Our target was an HMG box domain-containing protein from Mesorhabditis belari, or possibly just one domain of it.

Here is the target sequence: MARSTKESDSQEVPRVSQKNGGGAPKRNLTAYFIWLGENRSRLAETVKPNKVLKAAGAEWKKLEDKSEWEEKAKADKERYTKELKAFGGGSTN

The starting design was this 86-residue minibinder: SEVKVIAGNVFEFKTRREARRVAYRLLARFEKKFPKIDAGAIIIPNKTEKGEPAWYVQAVPMDGGDEFPASIKRELRRIVRAIVNQ

The predicted pose of the binder on its target:
Amino acid sequence: MARSTKESDSQEVPRVSQKNGGGAPKRNLTAYFIWLGENRSRLAETVKPNKVLKAAGAEWKKLEDKSEWEEKAKADKERYTKELKAFGGGSTN
Amino acid sequence: SEVKVIAGNVFEFKTRREARRVAYRLLARFEKKFPKIDAGAIIIPNKTEKGEPAWYVQAVPMDGGDEFPASIKRELRRIVRAIVNQ
Repeated sequence: MARSTKESDSQEVPRVSQKNGGGAPKRNLTAYFIWLGENRSRLAETVKPNKVLKAAGAEWKKLEDKSEWEEKAKADKERYTKELKAFGGGSTN
Repeated sequence: SEVKVIAGNVFEFKTRREARRVAYRLLARFEKKFPKIDAGAIIIPNKTEKGEPAWYVQAVPMDGGDEFPASIKRELRRIVRAIVNQ
């Protein structure tokens, strides 16, 4: 922790386990949430904290090419599905 | 540690550690109470009105929809206050 030189620039979208952390996999993110995690710091530089969500939503709605984040969301959903099967199916008993 | 409620679903903290702790606990408690509502959170570095560094937790619909209803915002505030006052 002594070297959090860029921690103020770090962005994070929390992922919460559906089963409250009892070994269950973390929920997948949507394309919007992935994009939001990448862009909210930039928006926060020019937009007041309580307006960042509205500004982000407006920008996302107008974005012409969402394919990068849709691909990431698909991959994350596949990750979640695989982990969920392993969690539920891995119990086998 | 201190929490400041900026809007119905926007919460200000002095440190990232506190923002993270509250965000994860908020989502866990929210999911338990409202299992049919798919909510997410974002943790945003920003500055206070006085220009001091701060960390904001914003609760949002996971599908990118519009603002939560007022009743849900009230519950979000109640949950966050309970977490902070523990």

The site on the target had two parts. One was helical and included F33, L36, R40, A44, P49, N50, V52 and L53. The other lay in loops, from Q11 to Q18 and from R27 to T30. Every structure and every effect on binding you will hear about was computed rather than measured. Each trial began from the best design so far, which I will call the parent sequence.

Trial 1 made two substitutions in the binder, E31->D in helix 1 and I44->A in strand 3. E31 had only grazed the target's V16, S17 and Q18, while I44 had packed on its V52. When the variant was scored, the pair was predicted to be inconsequential. D31 hydrogen-bonded to the target's Q18, and the new alanine lay against its R40, so fresh contacts may have offset the lost one.

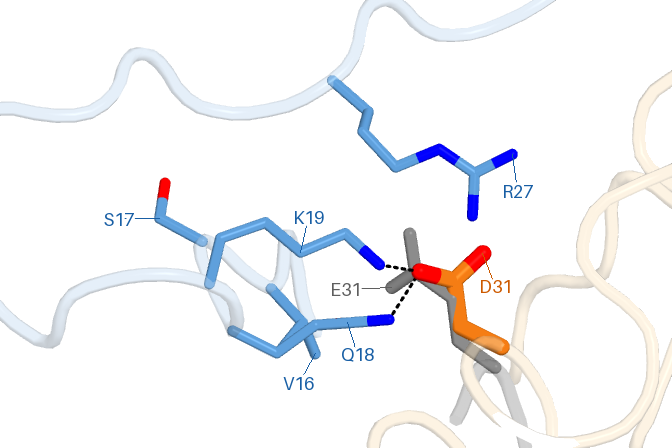
E31->D near the target's V16, S17 and Q18, with the old side chain in gray, the new one in orange and target residues in blue. In every panel, a dashed line is a polar contact in that particular model; the description keeps to bonds found in a majority of the models.

Trial 2 made R20->V in helix 1, where the arginine had formed a salt bridge with the target's E12. This binder was predicted to be on par with the parent sequence. The valine found no lasting contact, the pose shifted, and the binder's I43 lost its backbone hydrogen bond to E12. Those links seemed dispensable, though new contacts elsewhere may have compensated.

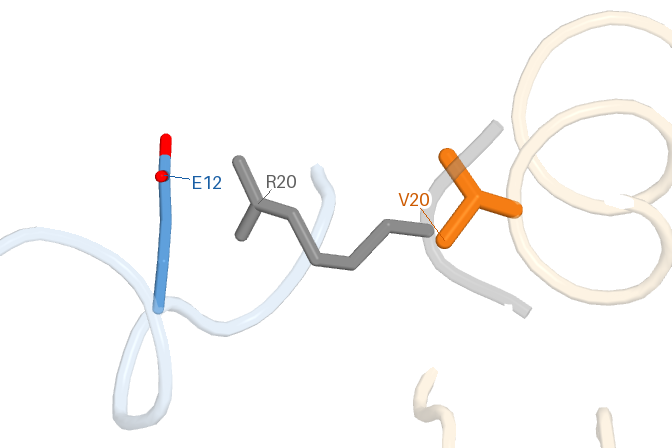
R20->V beside the target's E12.

Trial 3 combined R20->V with K47->A in strand 3. R20 had paired with the target's E12, and K47 had only brushed its P49. Of the two designs, the parent sequence was the better predicted binder. The variant could not be placed reliably on the target. Since R20->V alone had been tolerated, suspicion fell on K47->A or the combination, although the lysine's faint contact did not explain the loss.

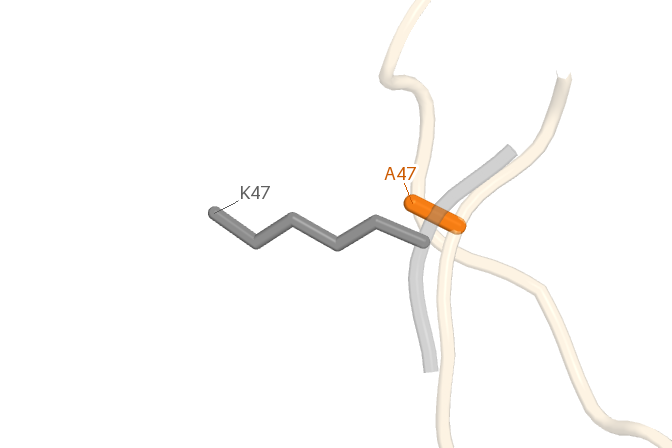
K47->A, with the variant laid onto the earlier design's pose and no target residue close enough to draw.

Trial 4 made I44->H, replacing the strand 3 isoleucine that rested on the target's V52. The variant's score pointed to no real change in predicted binding. The histidine lay against the target's Q11 and R40 and hydrogen-bonded to R40, apparently trading a nonpolar contact for polar ones of similar worth.

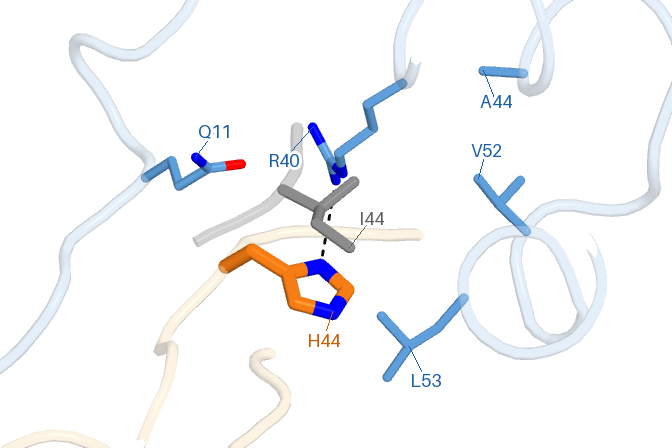
I44->H among the target's Q11, R40, A44 and V52.

Trial 5 made I6->V in strand 1, where the isoleucine had touched the target's N50. The result was expected to bind about as well as the parent sequence. Valine still reached N50, which suggested that isoleucine's extra carbon added little.

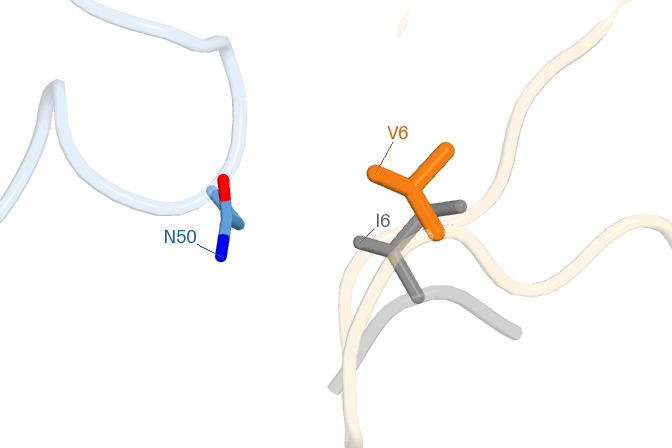
I6->V beside the target's N50.

Trial 6 made I44->Q, again replacing the binder's contact with the target's V52. Between parent sequence and variant, the prediction favored the parent. No trustworthy pose emerged. Glutamine is flexible and polar, and may have suited this spot poorly, but histidine had been tolerated, so polarity alone was no explanation.

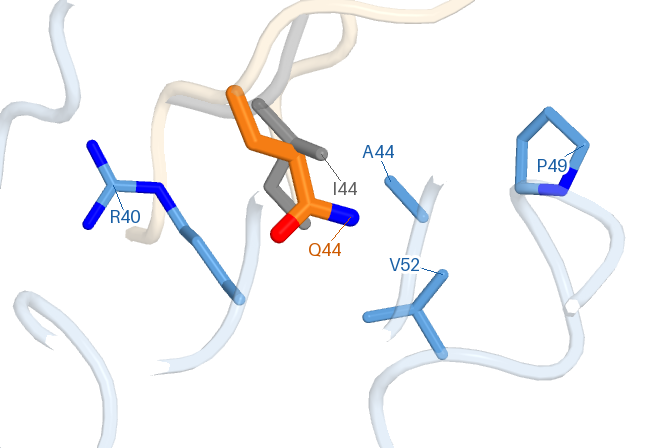
I44->Q near the target's R40, A44, P49 and V52, with the variant laid onto the earlier design's pose.

Trial 7 made I42->P in strand 3, where the isoleucine had nestled against the target's F33, L36 and R40. Scoring predicted little effect on binding. The proline kept F33 and now met the target's V13 and L53. Proline often disrupts a strand, but here its nonpolar ring seemed an adequate substitute.

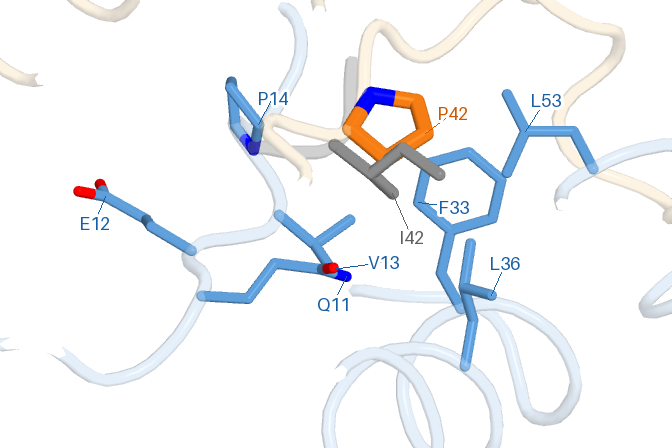
I42->P among the target's V13, F33, L36 and L53.

Trial 8 made W55->Y in strand 4, where the tryptophan had hardly reached the target's S8. Predicted binding stayed level with the parent sequence. The tyrosine made no persistent target contact, so this position probably lay outside the working interface.

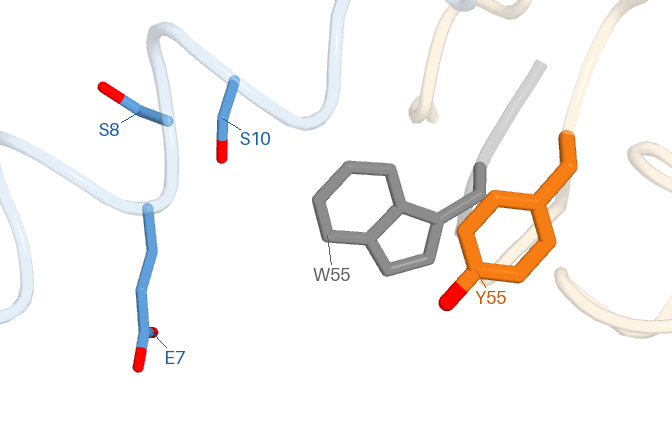
W55->Y near the target's E7, S8 and S10.

Trial 9 made Q58->K in strand 4, where the glutamine had leaned on the target's L53. Of the two, the parent sequence was expected to bind better. The variant had no dependable pose. Plausibly, a positive charge was unwelcome beside the target's nonpolar V52 and L53.

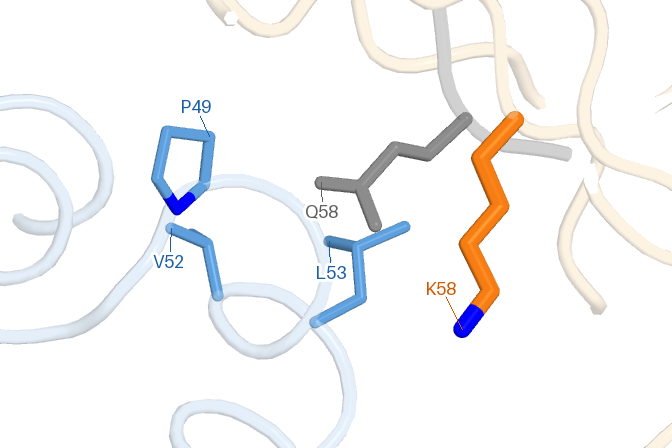
Q58->K near the target's P49, V52 and L53.

Trial 10 made Q58->L, replacing that same glutamine against the target's L53. Once scored, the substitution was predicted to be beneficial, and the variant became the parent sequence. Leucine contacted both V52 and L53 of the target. An uncharged, greasy side chain could presumably cover that pair without the cost of pulling a polar group out of water.

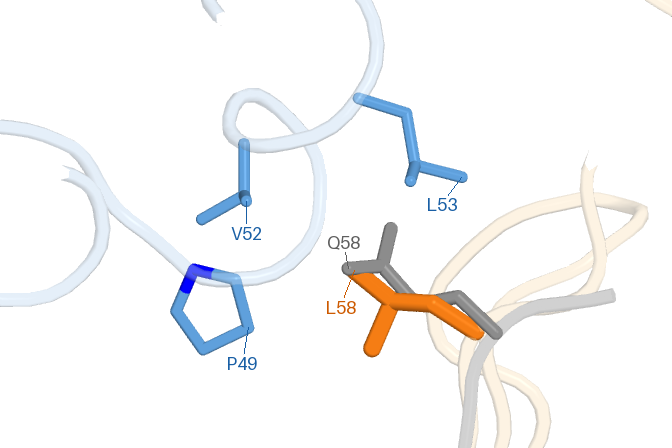
Q58->L near the target's P49, V52 and L53.

Trial 11 made V60->A, further along strand 4, where the valine had sat against the target's F33 and L53. This binder was predicted to be far better than the parent sequence, and took its place. Alanine kept both contacts, and the binder's I44 now reached the target's A44. My reading is that the branched valine had been slightly too bulky, and that trimming it let the surfaces settle together.

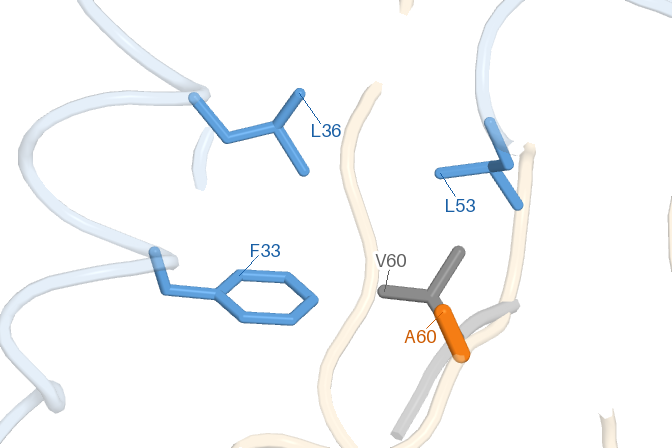
V60->A facing the target's F33, L36 and L53.

Trial 12 made R16->M in helix 1, where the arginine had formed a salt bridge with the target's E12. Neither variant nor parent sequence emerged as the better predicted binder. Methionine held no regular contact, and the binder's I43 let go of E12. Once again, anchoring that glutamate appeared to matter little.

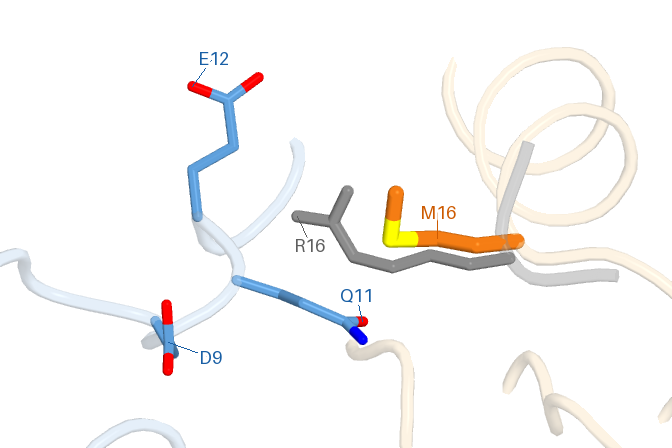
R16->M near the target's D9, Q11 and E12.

Trial 13 made L58->E, replacing the leucine that covered the target's V52 and L53. The score marked this as severely detrimental to predicted binding. Glutamate kept L53 and even formed a salt bridge with the target's R40, but it lost V52, and the binder's I42, I44 and A60 each lost a packing contact. The salt bridge probably could not pay for putting a charge in this nonpolar patch.

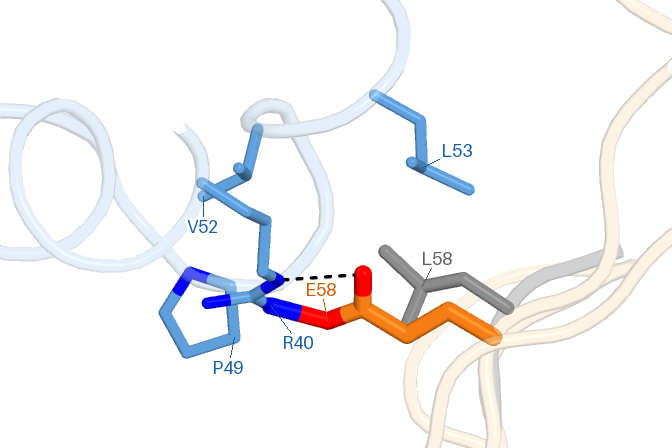
L58->E among the target's R40, P49, V52 and L53.

Trial 14 made E31->D on its own, where the helix 1 glutamate had only skimmed the target's V16 and Q18. The variant was expected to match the parent sequence. Aspartate formed a salt bridge with the target's R27, perhaps too exposed to water to add much.

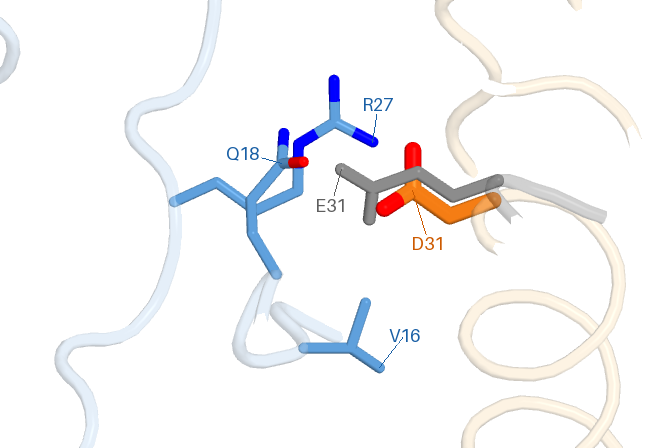
E31->D near the target's V16, Q18 and R27.

Trial 15 made L58->N, again replacing the leucine on the target's V52 and L53. In this comparison, the prediction favored neither design. Asparagine retained only L53, and the binder's I42 and I44 each gave up a contact. That tolerance was not obvious from the contacts, but it suggested that avoiding charge at position 58 mattered more than being strictly hydrophobic.

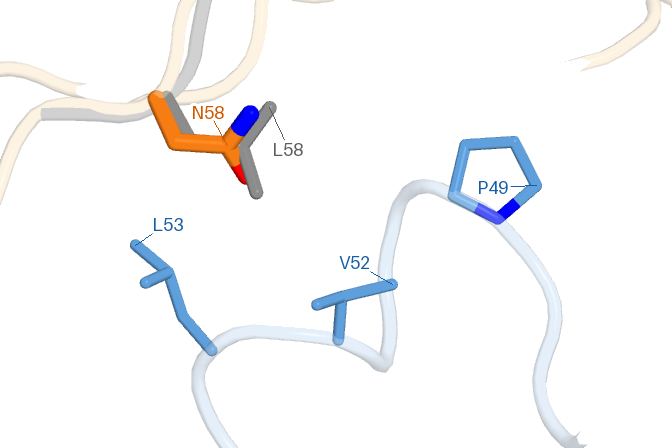
L58->N near the target's P49, V52 and L53.

Trial 16 made Y56->G in strand 4, where the tyrosine had rested on the target's P49. Scoring predicted a large loss of binding. Glycine made no stable contact, the pose moved, and the binder's I42, I43 and I44 lost contacts with the target's L36, R40 and A44, respectively, though others formed. Aromatic rings pack well on proline, so this one may have held the binder in position. Glycine may also have loosened the strand.

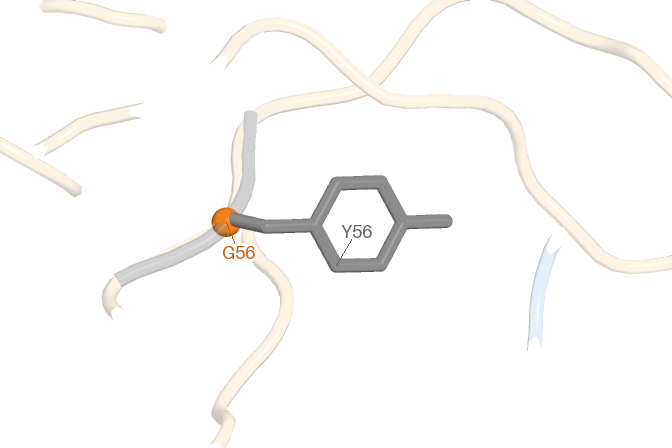
Y56->G, with the old binder laid onto the new pose and no target residue close enough to draw.

Trial 17 paired R20->Y in helix 1 with R81->K in helix 2. By then R20 made only glancing contact with the target's E12, and R81 had no consistent target contact. This binder was predicted to be better than the parent sequence, and both substitutions were carried forward. Y20 just grazed the target's Q11 and E12, K81 stayed clear, and the binder's I43 lost its links to E12. The contacts did not explain the gain, and neither substitution could be credited alone.

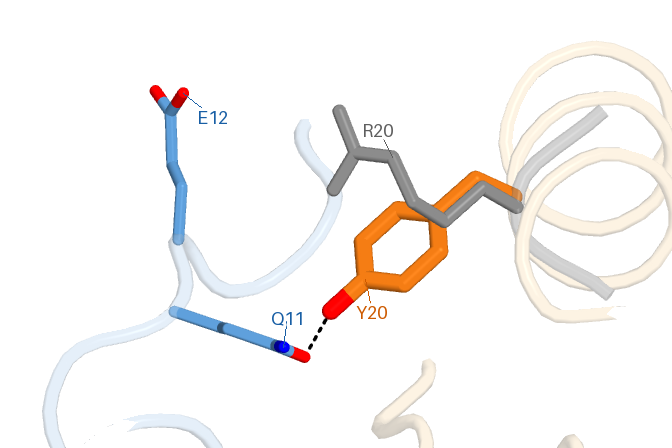
R20->Y near the target's Q11 and E12.

Trial 18 made A60->G, replacing the alanine against the target's F33 and L53. Neither design was expected to bind better than the other. Glycine scarcely reached those two residues, which suggested that leaving room here mattered more than the methyl group's own contacts.

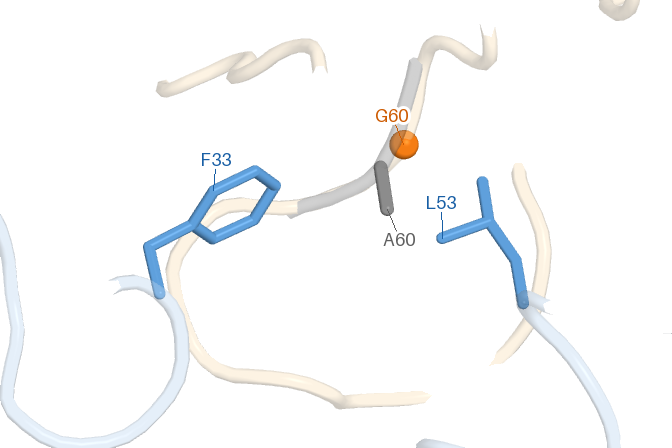
A60->G facing the target's F33 and L53.

Trial 19 paired Y20->R with A60->V. Y20 had lightly touched the target's Q11 and E12, and A60 had packed on its F33 and L53. When scored, the pair was predicted to be strongly detrimental. R20 hydrogen-bonded to the backbone of the target's Q11, and valine met F33 and L53, but the binder's V10 lost the target's N50, and its E31 lost a salt bridge with the target's R27. Renewed crowding at position 60 would fit trial 11, though the arginine may have contributed.

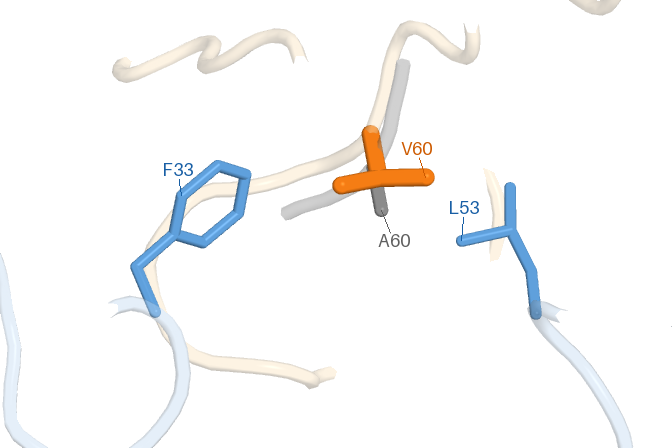
A60->V facing the target's F33 and L53.

The best design overall therefore came from trial 17, and carried R20->Y, Q58->L, V60->A and R81->K. It had a confidently modelled interface and was predicted to bind far better than the starting design.

Here is its sequence: SEVKVIAGNVFEFKTRREAYRVAYRLLARFEKKFPKIDAGAIIIPNKTEKGEPAWYVLAAPMDGGDEFPASIKRELRRIVKAIVNQ

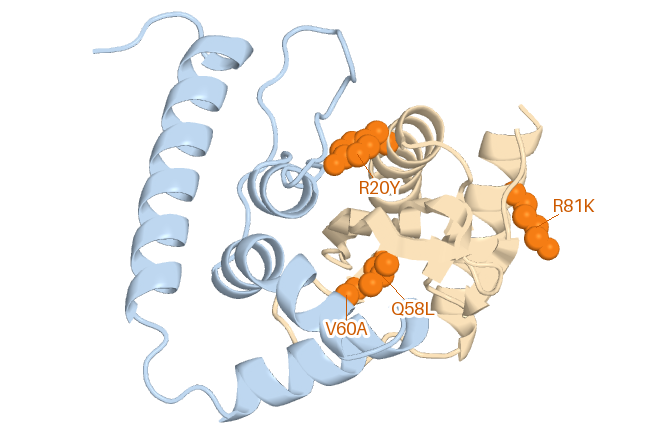
The whole final complex, with the target in pale blue, the binder in pale orange and the side chains that differ from the start as orange spheres.

So what did this target want from a binder? The predictions favored a close, uncharged fit between the binder's strand 4 and the target's helical face. That meant keeping tyrosine at position 56 against the target's P49, an uncharged residue such as leucine at 58 against V52 and L53, and alanine or glycine at 60 against F33 and L53.

Around that core, the binder's I42 and I44 covered the target's F33, L36, R40, A44 and V52, with some freedom of side chain. The binder's A23, Y24 and L27 lay on the target's P14, and its M62 on L29, T30 and F33, though none of those four was varied. Salt bridges to the target's E12 appeared optional, and gaining one to its R27 brought no predicted benefit.

The predictions argued against either charge at binder position 58, valine's bulk at 60, glycine at 56 and glutamine at 44, and less certainly against alanine at 47. Above all, they favored side chains that fit the nonpolar patch without crowding it.